# Substitutions in a minibinder against an anti-sigma factor antagonist

The target is the anti-sigma factor antagonist of a Leptospiraceae bacterium.

Target sequence: MSDSSLSIQKQESGGVTIVKVAGKLDAKTAPGLNNELKGLIAVGKVKLVIDMSGVSYIASAGVGTLKANLVAAKKASGDLRLAGLTSEVRDVLDVLGFTKLFVVTPSVADAMNGL

Starting binder sequence: SKLRRLKRLIRYLLEDARDAKDNEEEIERIKDRLKQLLDMAGYSGDEAEKKADTIVDIFLNVDDIDFDVFDEELE

Backbone model:
Amino acid sequence: MSDSSLSIQKQESGGVTIVKVAGKLDAKTAPGLNNELKGLIAVGKVKLVIDMSGVSYIASAGVGTLKANLVAAKKASGDLRLAGLTSEVRDVLDVLGFTKLFVVTPSVADAMNGL
Amino acid sequence: SKLRRLKRLIRYLLEDARDAKDNEEEIERIKDRLKQLLDMAGYSGDEAEKKADTIVDIFLNVDDIDFDVFDEELE
Repeated sequence: MSDSSLSIQKQESGGVTIVKVAGKLDAKTAPGLNNELKGLIAVGKVKLVIDMSGVSYIASAGVGTLKANLVAAKKASGDLRLAGLTSEVRDVLDVLGFTKLFVVTPSVADAMNGL
Repeated sequence: SKLRRLKRLIRYLLEDARDAKDNEEEIERIKDRLKQLLDMAGYSGDEAEKKADTIVDIFLNVDDIDFDVFDEELE
């Protein structure tokens, strides 16, 4: 049985936009996150922290979404950082080298440092 | 993580999967080998199978994954 959903909550703090996601980040749910991130970047909110602490699973569409928006944020002189990766998601990203591509931190507060 | 010591072997298998892209039988064989490595790292059989599928799927479908570039830029 496949039942995937994703909740997305946005918060502003000190010039940084914190995007809290919870659920599964896959082909069904990644488009919603992509629309949110593209919209933020389009209006100049390019200092992004994705709070991944509620993400239990990630598939190719989710990784692609995160990577595409990292590139877009960096082109606009910002960044997209990942905070609070679960062990399941961290294992997958680490093997594939993505933990070296993103700034990855244990907490949102740590990810905000230097933004 | 459980995978740190096996990263080099896993990445070697992923390059084989890239080279065998049109050969579904060879890709499944590579997934089976990755599952075996994950089992050695302590994942349960069911968890190892799902993780192997996920890792291979991401590698084959996300553009511009190059292990040599990542390692060199971040070290």

All structures and binding outcomes here are computed predictions, not measurements.

## Candidate 1

The backbone of binder Asp63 hydrogen-bonds to target Lys67, and binder Phe67 rests against target Leu96. What follows from Asp63 to Tyr and Phe67 to Tyr?

Result: The pair is predicted to destabilize the complex, so the starting design remains the incumbent. Neither tyrosine holds a contact, and binder Ile65 and Phe70 lose target Phe98 and Gly97, suggesting that this whole stretch loosens.

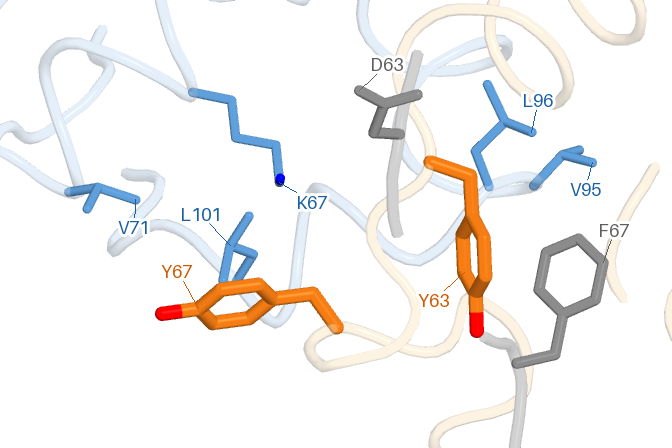
Asp63 to Tyr and Phe67 to Tyr near target Lys67 and Leu96, with old side chains gray, new ones orange and target residues blue. In every panel, a dashed line is a polar contact in that particular model; the text goes by what most predictions agree on, which may be fewer bonds.

## Candidate 2

Binder Asp57 grazes target Ser60, while binder Glu75 has no lasting partner. How do Asp57 to Ala and Glu75 to Gln fare?

Result: The modelled interaction gets weaker, and both are dropped. Ala57 still grazes the serine, but binder Thr54 stops packing against target Tyr57. The contacts offer no clear cause.

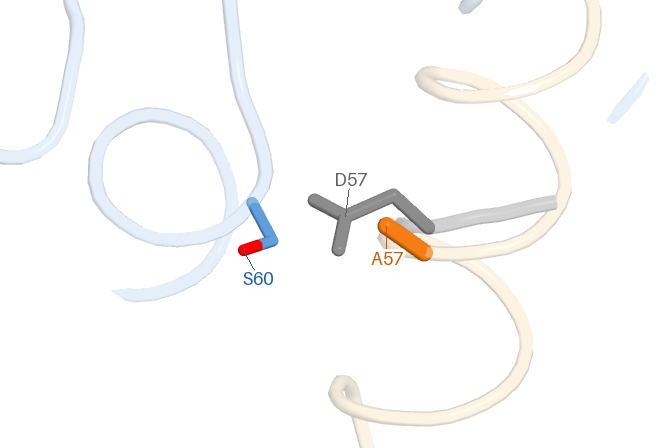
Asp57 to Ala beside target Ser60.

## Candidate 3

Binder Asp71 forms a salt bridge with target Lys100, which binder Leu74 only brushes. What do Asp71 to Gln and Leu74 to Phe do?

Result: Predicted stability is about the same, and the incumbent stays. Neither new residue engages the target, so this salt bridge appears dispensable.

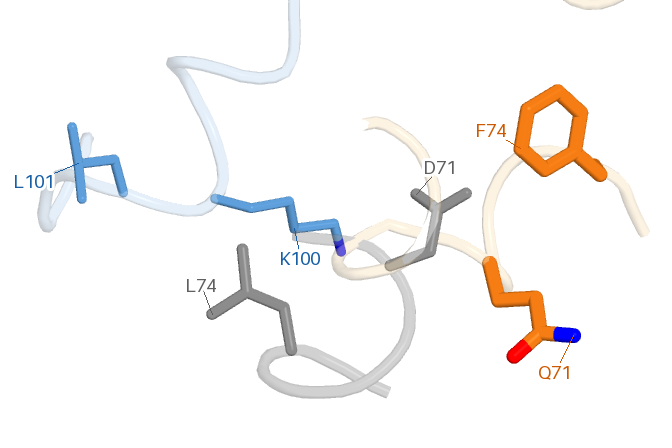
Asp71 to Gln and Leu74 to Phe near target Lys100 and Leu101.

## Candidate 4

Binder Ile55 lies against target Val92 and Leu96; binder Leu38 and Asp53 make no regular contact. What comes of Leu38 to Phe, Asp53 to Ala and Ile55 to Leu?

Result: The modelled interaction hardly changes, and none is kept. Leu55 adds target Val95 and binder Asp57 bonds to the target Ser60 backbone, but binder Arg11 loses its hydrogen bond to target Asp94. Gains and losses may cancel.

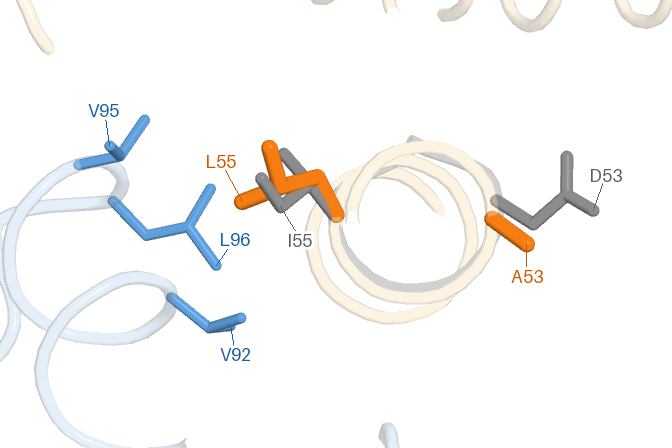
Ile55 to Leu and Asp53 to Ala, with target Val92, Val95 and Leu96.

## Candidate 5

On the binder's third helix, Glu47 sits near the like-charged target Glu88, Thr54 touches and hydrogen-bonds to target Tyr57, and Ile55 meets target Val92 and Leu96. What about Glu47 to Ser, Thr54 to Ser and Ile55 to Leu?

Result: The trio is predicted to stabilize the complex and becomes the incumbent. Ser47 hydrogen-bonds to target Glu88, Ser54 bonds to the target Ile58 backbone, and Leu55 adds target Val95. Binder Lys51 gains a salt bridge to target Asp91, though binder Lys7 and Arg11 lose polar contacts. Relief of charge repulsion plausibly helps, since Leu55 brings no net gain in candidate 4, but no substitution is isolated.

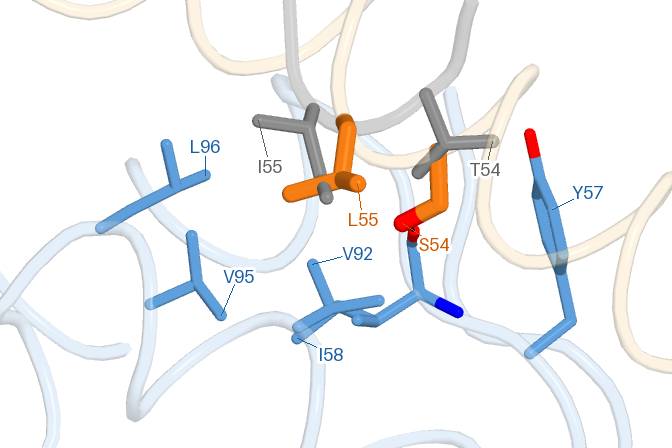
Thr54 to Ser and Ile55 to Leu, with target Tyr57, Ile58, Val92, Val95 and Leu96.

## Candidate 6

Binder Asp53 skims target Tyr57, and binder Val62, in a loop, sits against target Ser60, Val63 and Phe98. What happens with Asp53 to Ala and Val62 to Phe?

Result: Predicted stability holds level, leaving the incumbent in place. The larger ring also reaches target Gly64, without evident benefit in this pairing.

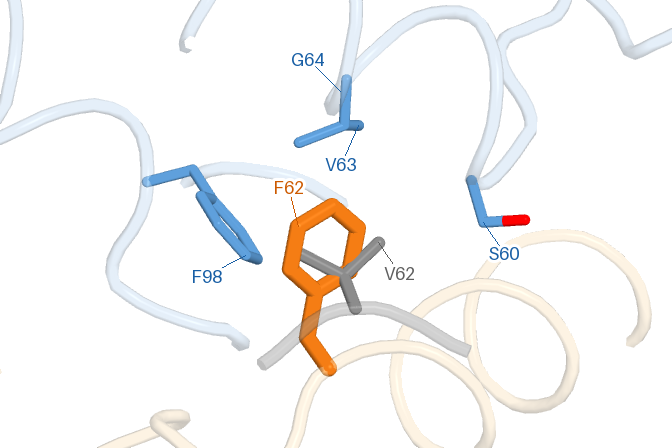
Val62 to Phe, with target Ser60, Val63, Gly64 and Phe98.

## Candidate 7

Binder Asp57 now hydrogen-bonds to both backbone and side chain of target Ser60, which binder Asn61 also touches. How does the complex respond to Asp57 to Thr and Asn61 to Gln?

Result: The modelled interaction gets far weaker, and the pair is discarded. The binder can no longer be placed reliably. Threonine may be unable to reproduce the carboxylate's hydrogen bonds, though Gln61 could also contribute.

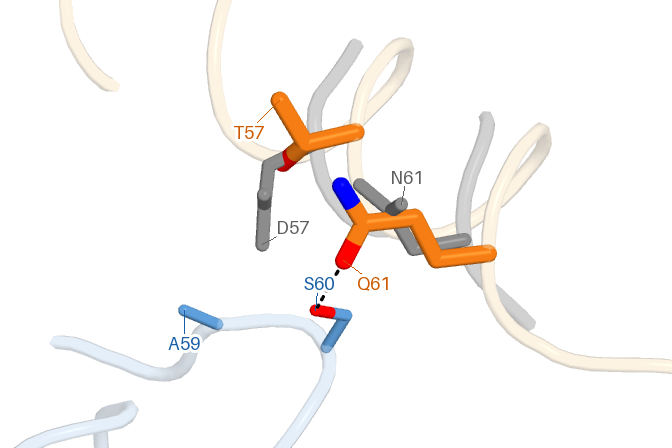
Asp57 to Thr and Asn61 to Gln near target Ala59 and Ser60.

## Candidate 8

Binder Val62 contacts target Ser60, Val63 and Phe98, while binder Phe70 leans on target Val95. What is the effect of Val62 to Phe with Phe70 to Leu?

Result: The modelled interaction gets stronger, giving a new incumbent. Phe62 keeps the same partners, Leu70 settles against target Gly97, and binder Arg11 regains target Val95 as binder Leu3 disengages. Given the level outcome of candidate 6, leucine's fit against the glycine may matter, alone or together with Phe62.

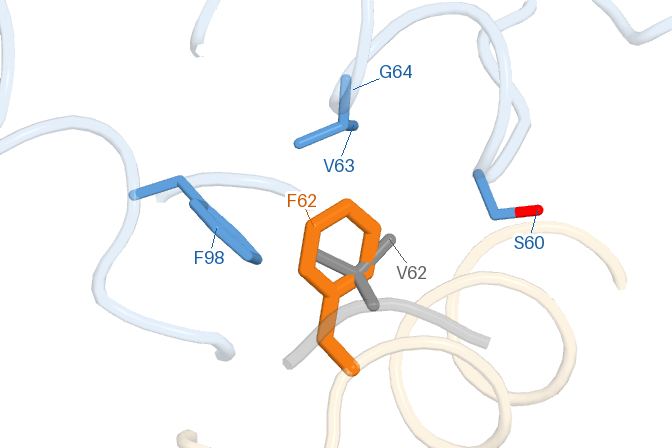
Val62 to Phe beside target Ser60, Val63, Gly64 and Phe98.

## Candidate 9

Binder Arg11 lies along target Val95 and hydrogen-bonds to its backbone; binder Leu70 touches target Gly97. What follows from Arg11 to Lys and Leu70 to Ile?

Result: These substitutions are predicted to destabilize the complex and are not kept. Ile70 adds target Leu96, but Lys11 makes no lasting contact, perhaps because it lacks arginine's reach and broad hydrogen-bonding group.

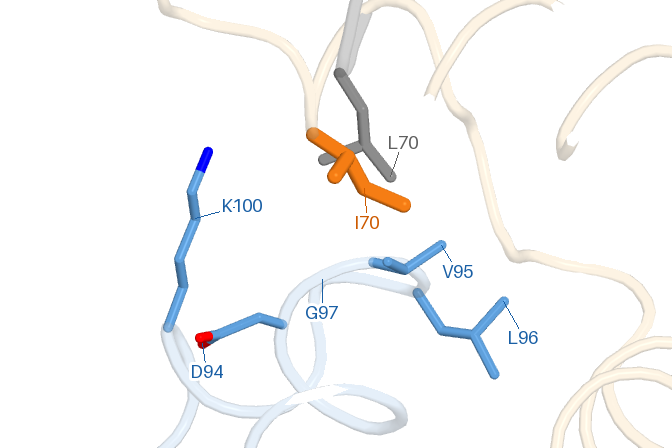
Leu70 to Ile, with target Val95, Leu96, Gly97 and Lys100.

## Candidate 10

Binder Tyr43 hydrogen-bonds to target Asp91, and binder Ile58 nestles among target Ile58, Ala59, Ser60, Val63, Leu96 and Phe98. How do Tyr43 to Arg and Ile58 to Trp fare?

Result: A large destabilization is predicted, and the incumbent stands. No dependable arrangement emerges. Tryptophan probably overfills this mostly hydrophobic pocket, although Arg43 may share the blame.

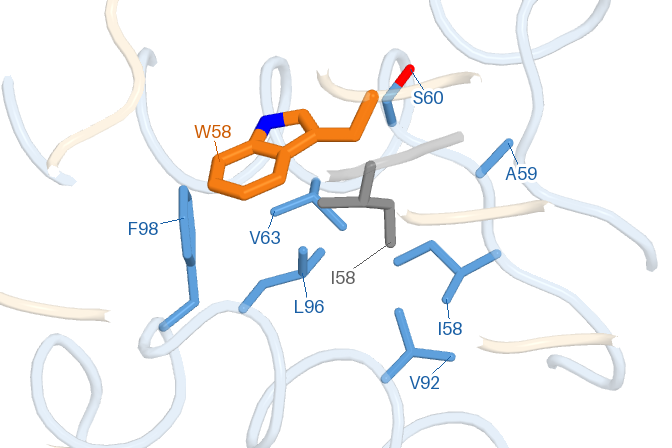
Ile58 to Trp among target Ile58, Ala59, Val63, Leu96 and Phe98.

## Candidate 11

Binder Tyr43 bonds to target Asp91, binder Ser54 fits against target Tyr57, Ile58 and Val92, and binder Leu55 covers target Val92, Val95 and Leu96. What about Tyr43 to Lys, Ser54 to Leu and Leu55 to Trp?

Result: The modelled interaction gets much weaker, and all are rejected. The binder's placement becomes uncertain. Leucine lacks serine's hydrogen-bonding hydroxyl, and the added bulk at 54 and 55 likely crowds the helix off the target.

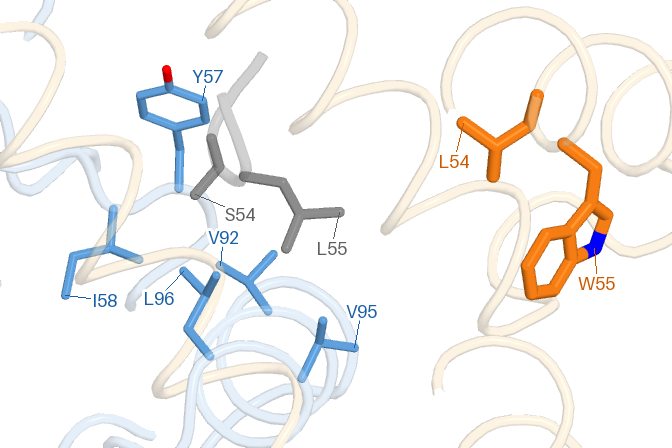
Ser54 to Leu and Leu55 to Trp overlaid on the incumbent's pose, with target Tyr57, Ile58, Val92 and Leu96.

## Candidate 12

Binder Asp53 brushes target Tyr57, and binder Asp57 bonds to the backbone and hydroxyl of target Ser60. What do Asp53 to Glu and Asp57 to Ser do?

Result: The complex is predicted to be less stable, so neither carries forward. Glu53 stays marginal, and Ser57 keeps only the backbone bond. Aspartate seems better suited to engaging both parts of the target serine.

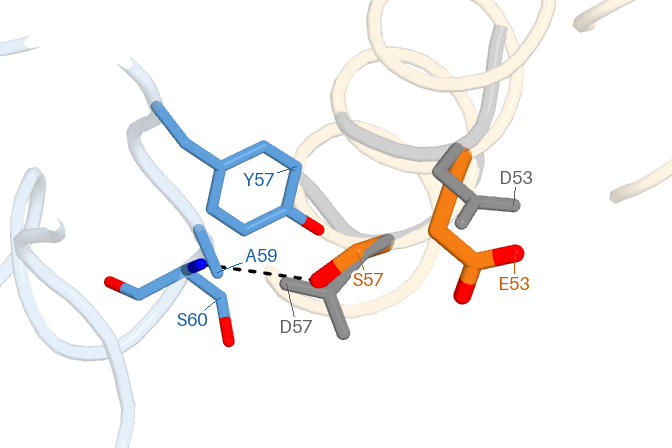
Asp57 to Ser and Asp53 to Glu near target Tyr57, Ala59 and Ser60.

## Candidate 13

Binder Leu13 has no regular target partner, and binder Lys50 rests on target Tyr57. What comes of Leu13 to Val and Lys50 to Thr?

Result: Together they are predicted to stabilize the complex, and this candidate takes over as incumbent. Thr50 touches target Glu88 as well as Tyr57. The compact side chain may fit better there, though Val13 could act indirectly through the binder's fold.

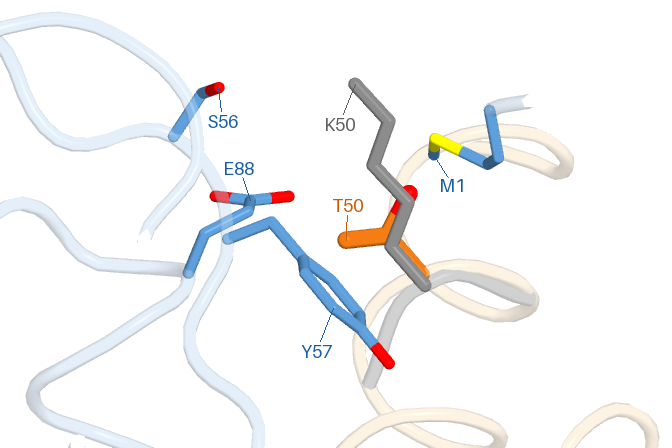
Lys50 to Thr, with target Ser56, Tyr57 and Glu88.

## Candidate 14

Binder Arg11 still touches and hydrogen-bonds to target Val95, and binder Leu70 meets target Gly97. What happens with Arg11 to Gln and Leu70 to Phe?

Result: The modelled interaction weakens, and the incumbent remains. Gln11 keeps the hydrogen bond, but it and binder Ile10 stop packing against target Val95, and Phe70 finds no steady partner. New contacts from binder Leu3 and Lys7 apparently fail to compensate.

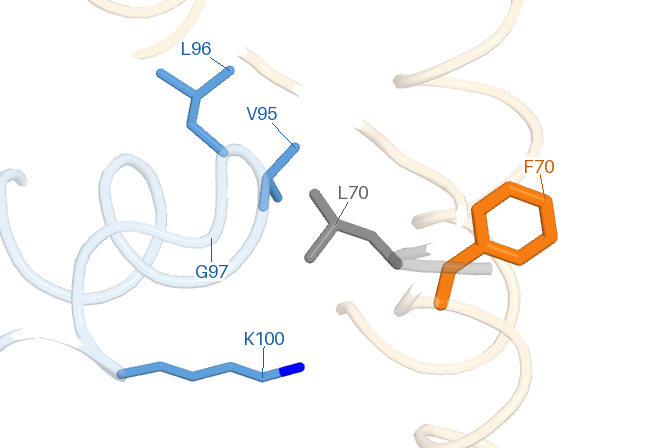
Leu70 to Phe near target Val95, Leu96, Gly97 and Lys100.

## Candidate 15

Binder Lys7 forms a salt bridge with target Asp94, while binder Gly45 holds no contact. How do Lys7 to Arg and Gly45 to Pro compare?

Result: Predicted stability is essentially unchanged, and neither is adopted. Arg7 preserves the bridge and adds packing against the aspartate, suggesting that either positive side chain can serve.

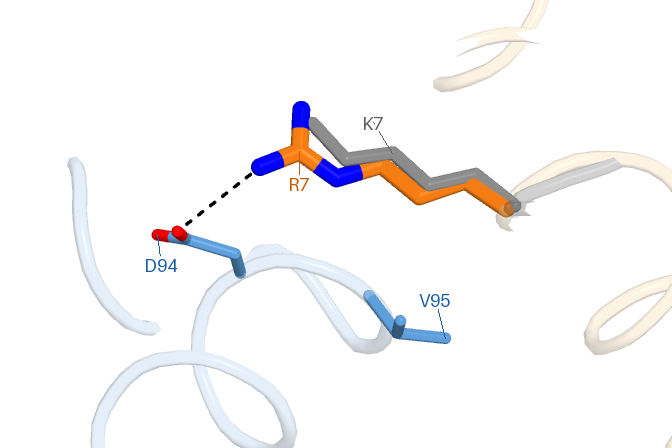
Lys7 to Arg beside target Asp94 and Val95.

## Candidate 16

Binder Lys7 pairs with target Asp94; binder Arg29 and Asp63 have no lasting target contact in the incumbent. What follows from Lys7 to Arg, Arg29 to Gly and Asp63 to Pro?

Result: The set is predicted to destabilize the complex greatly and is dropped. Arg7 trades the salt bridge for contact with target Val95. Since candidate 15 tolerates Arg7, glycine in a helix or proline in the loop may be distorting the binder.

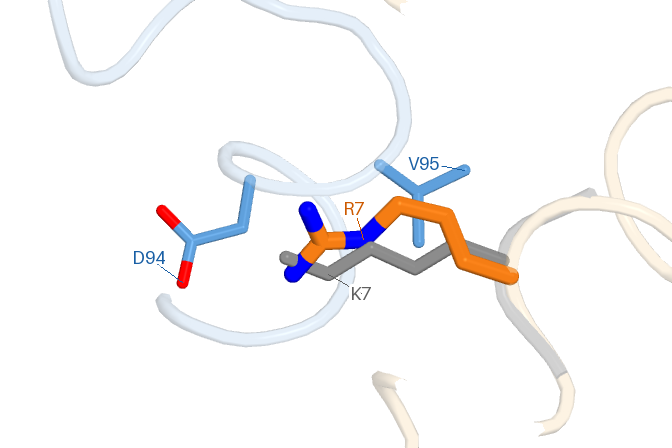
Lys7 to Arg, with target Asp94 and Val95.

## What this target wants from a binder

Candidate 13 is the best design overall, with a confidently modelled interface and a predicted interaction far stronger than at the start. It combines the substitutions of candidates 5, 8 and 13.

Final binder sequence: SKLRRLKRLIRYVLEDARDAKDNEEEIERIKDRLKQLLDMAGYSGDSAETKADSLVDIFLNFDDIDFDVLDEELE

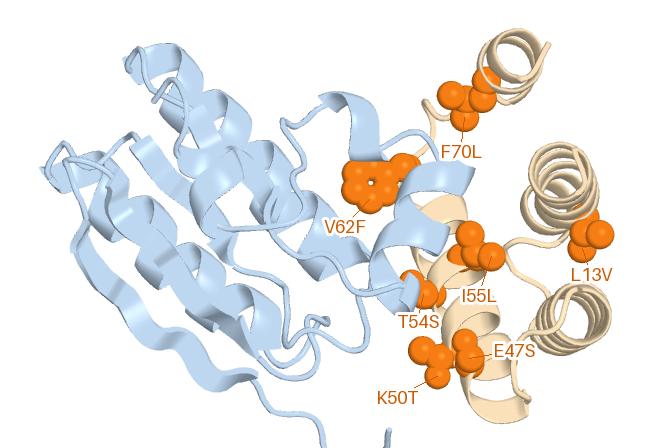
The final complex, with the target pale blue, the binder pale orange and side chains that differ from the start as orange spheres.

The predictions favor an interface centred on the binder's third helix, with medium-sized aliphatic residues, Leu55 and Ile58, on the hydrophobic patch around target Val63, Val92, Val95, Leu96 and Phe98. Binder Ile10, Phe59, Phe62, Ile65, Phe67 and Leu70 extend that cover.

Around it, they favor compact polar side chains: binder Ser47 and Thr50 by target Glu88, binder Ser54 at the target Ile58 backbone, and binder Asp57 at target Ser60. Longer ones complete the rim, with binder Tyr43 and Lys51 at target Asp91, a positive residue at binder position 7 for target Asp94, and binder Arg11 at target Val95.

The predictions disfavor designs with much more bulk at binder positions 54, 55 or 58, replacements for Asp57 or Arg11, tyrosines at 63 and 67, or Gly29 with Pro63. An acidic residue facing target Glu88 is probably also best avoided. Because every candidate combines substitutions, these preferences for individual positions remain inferences.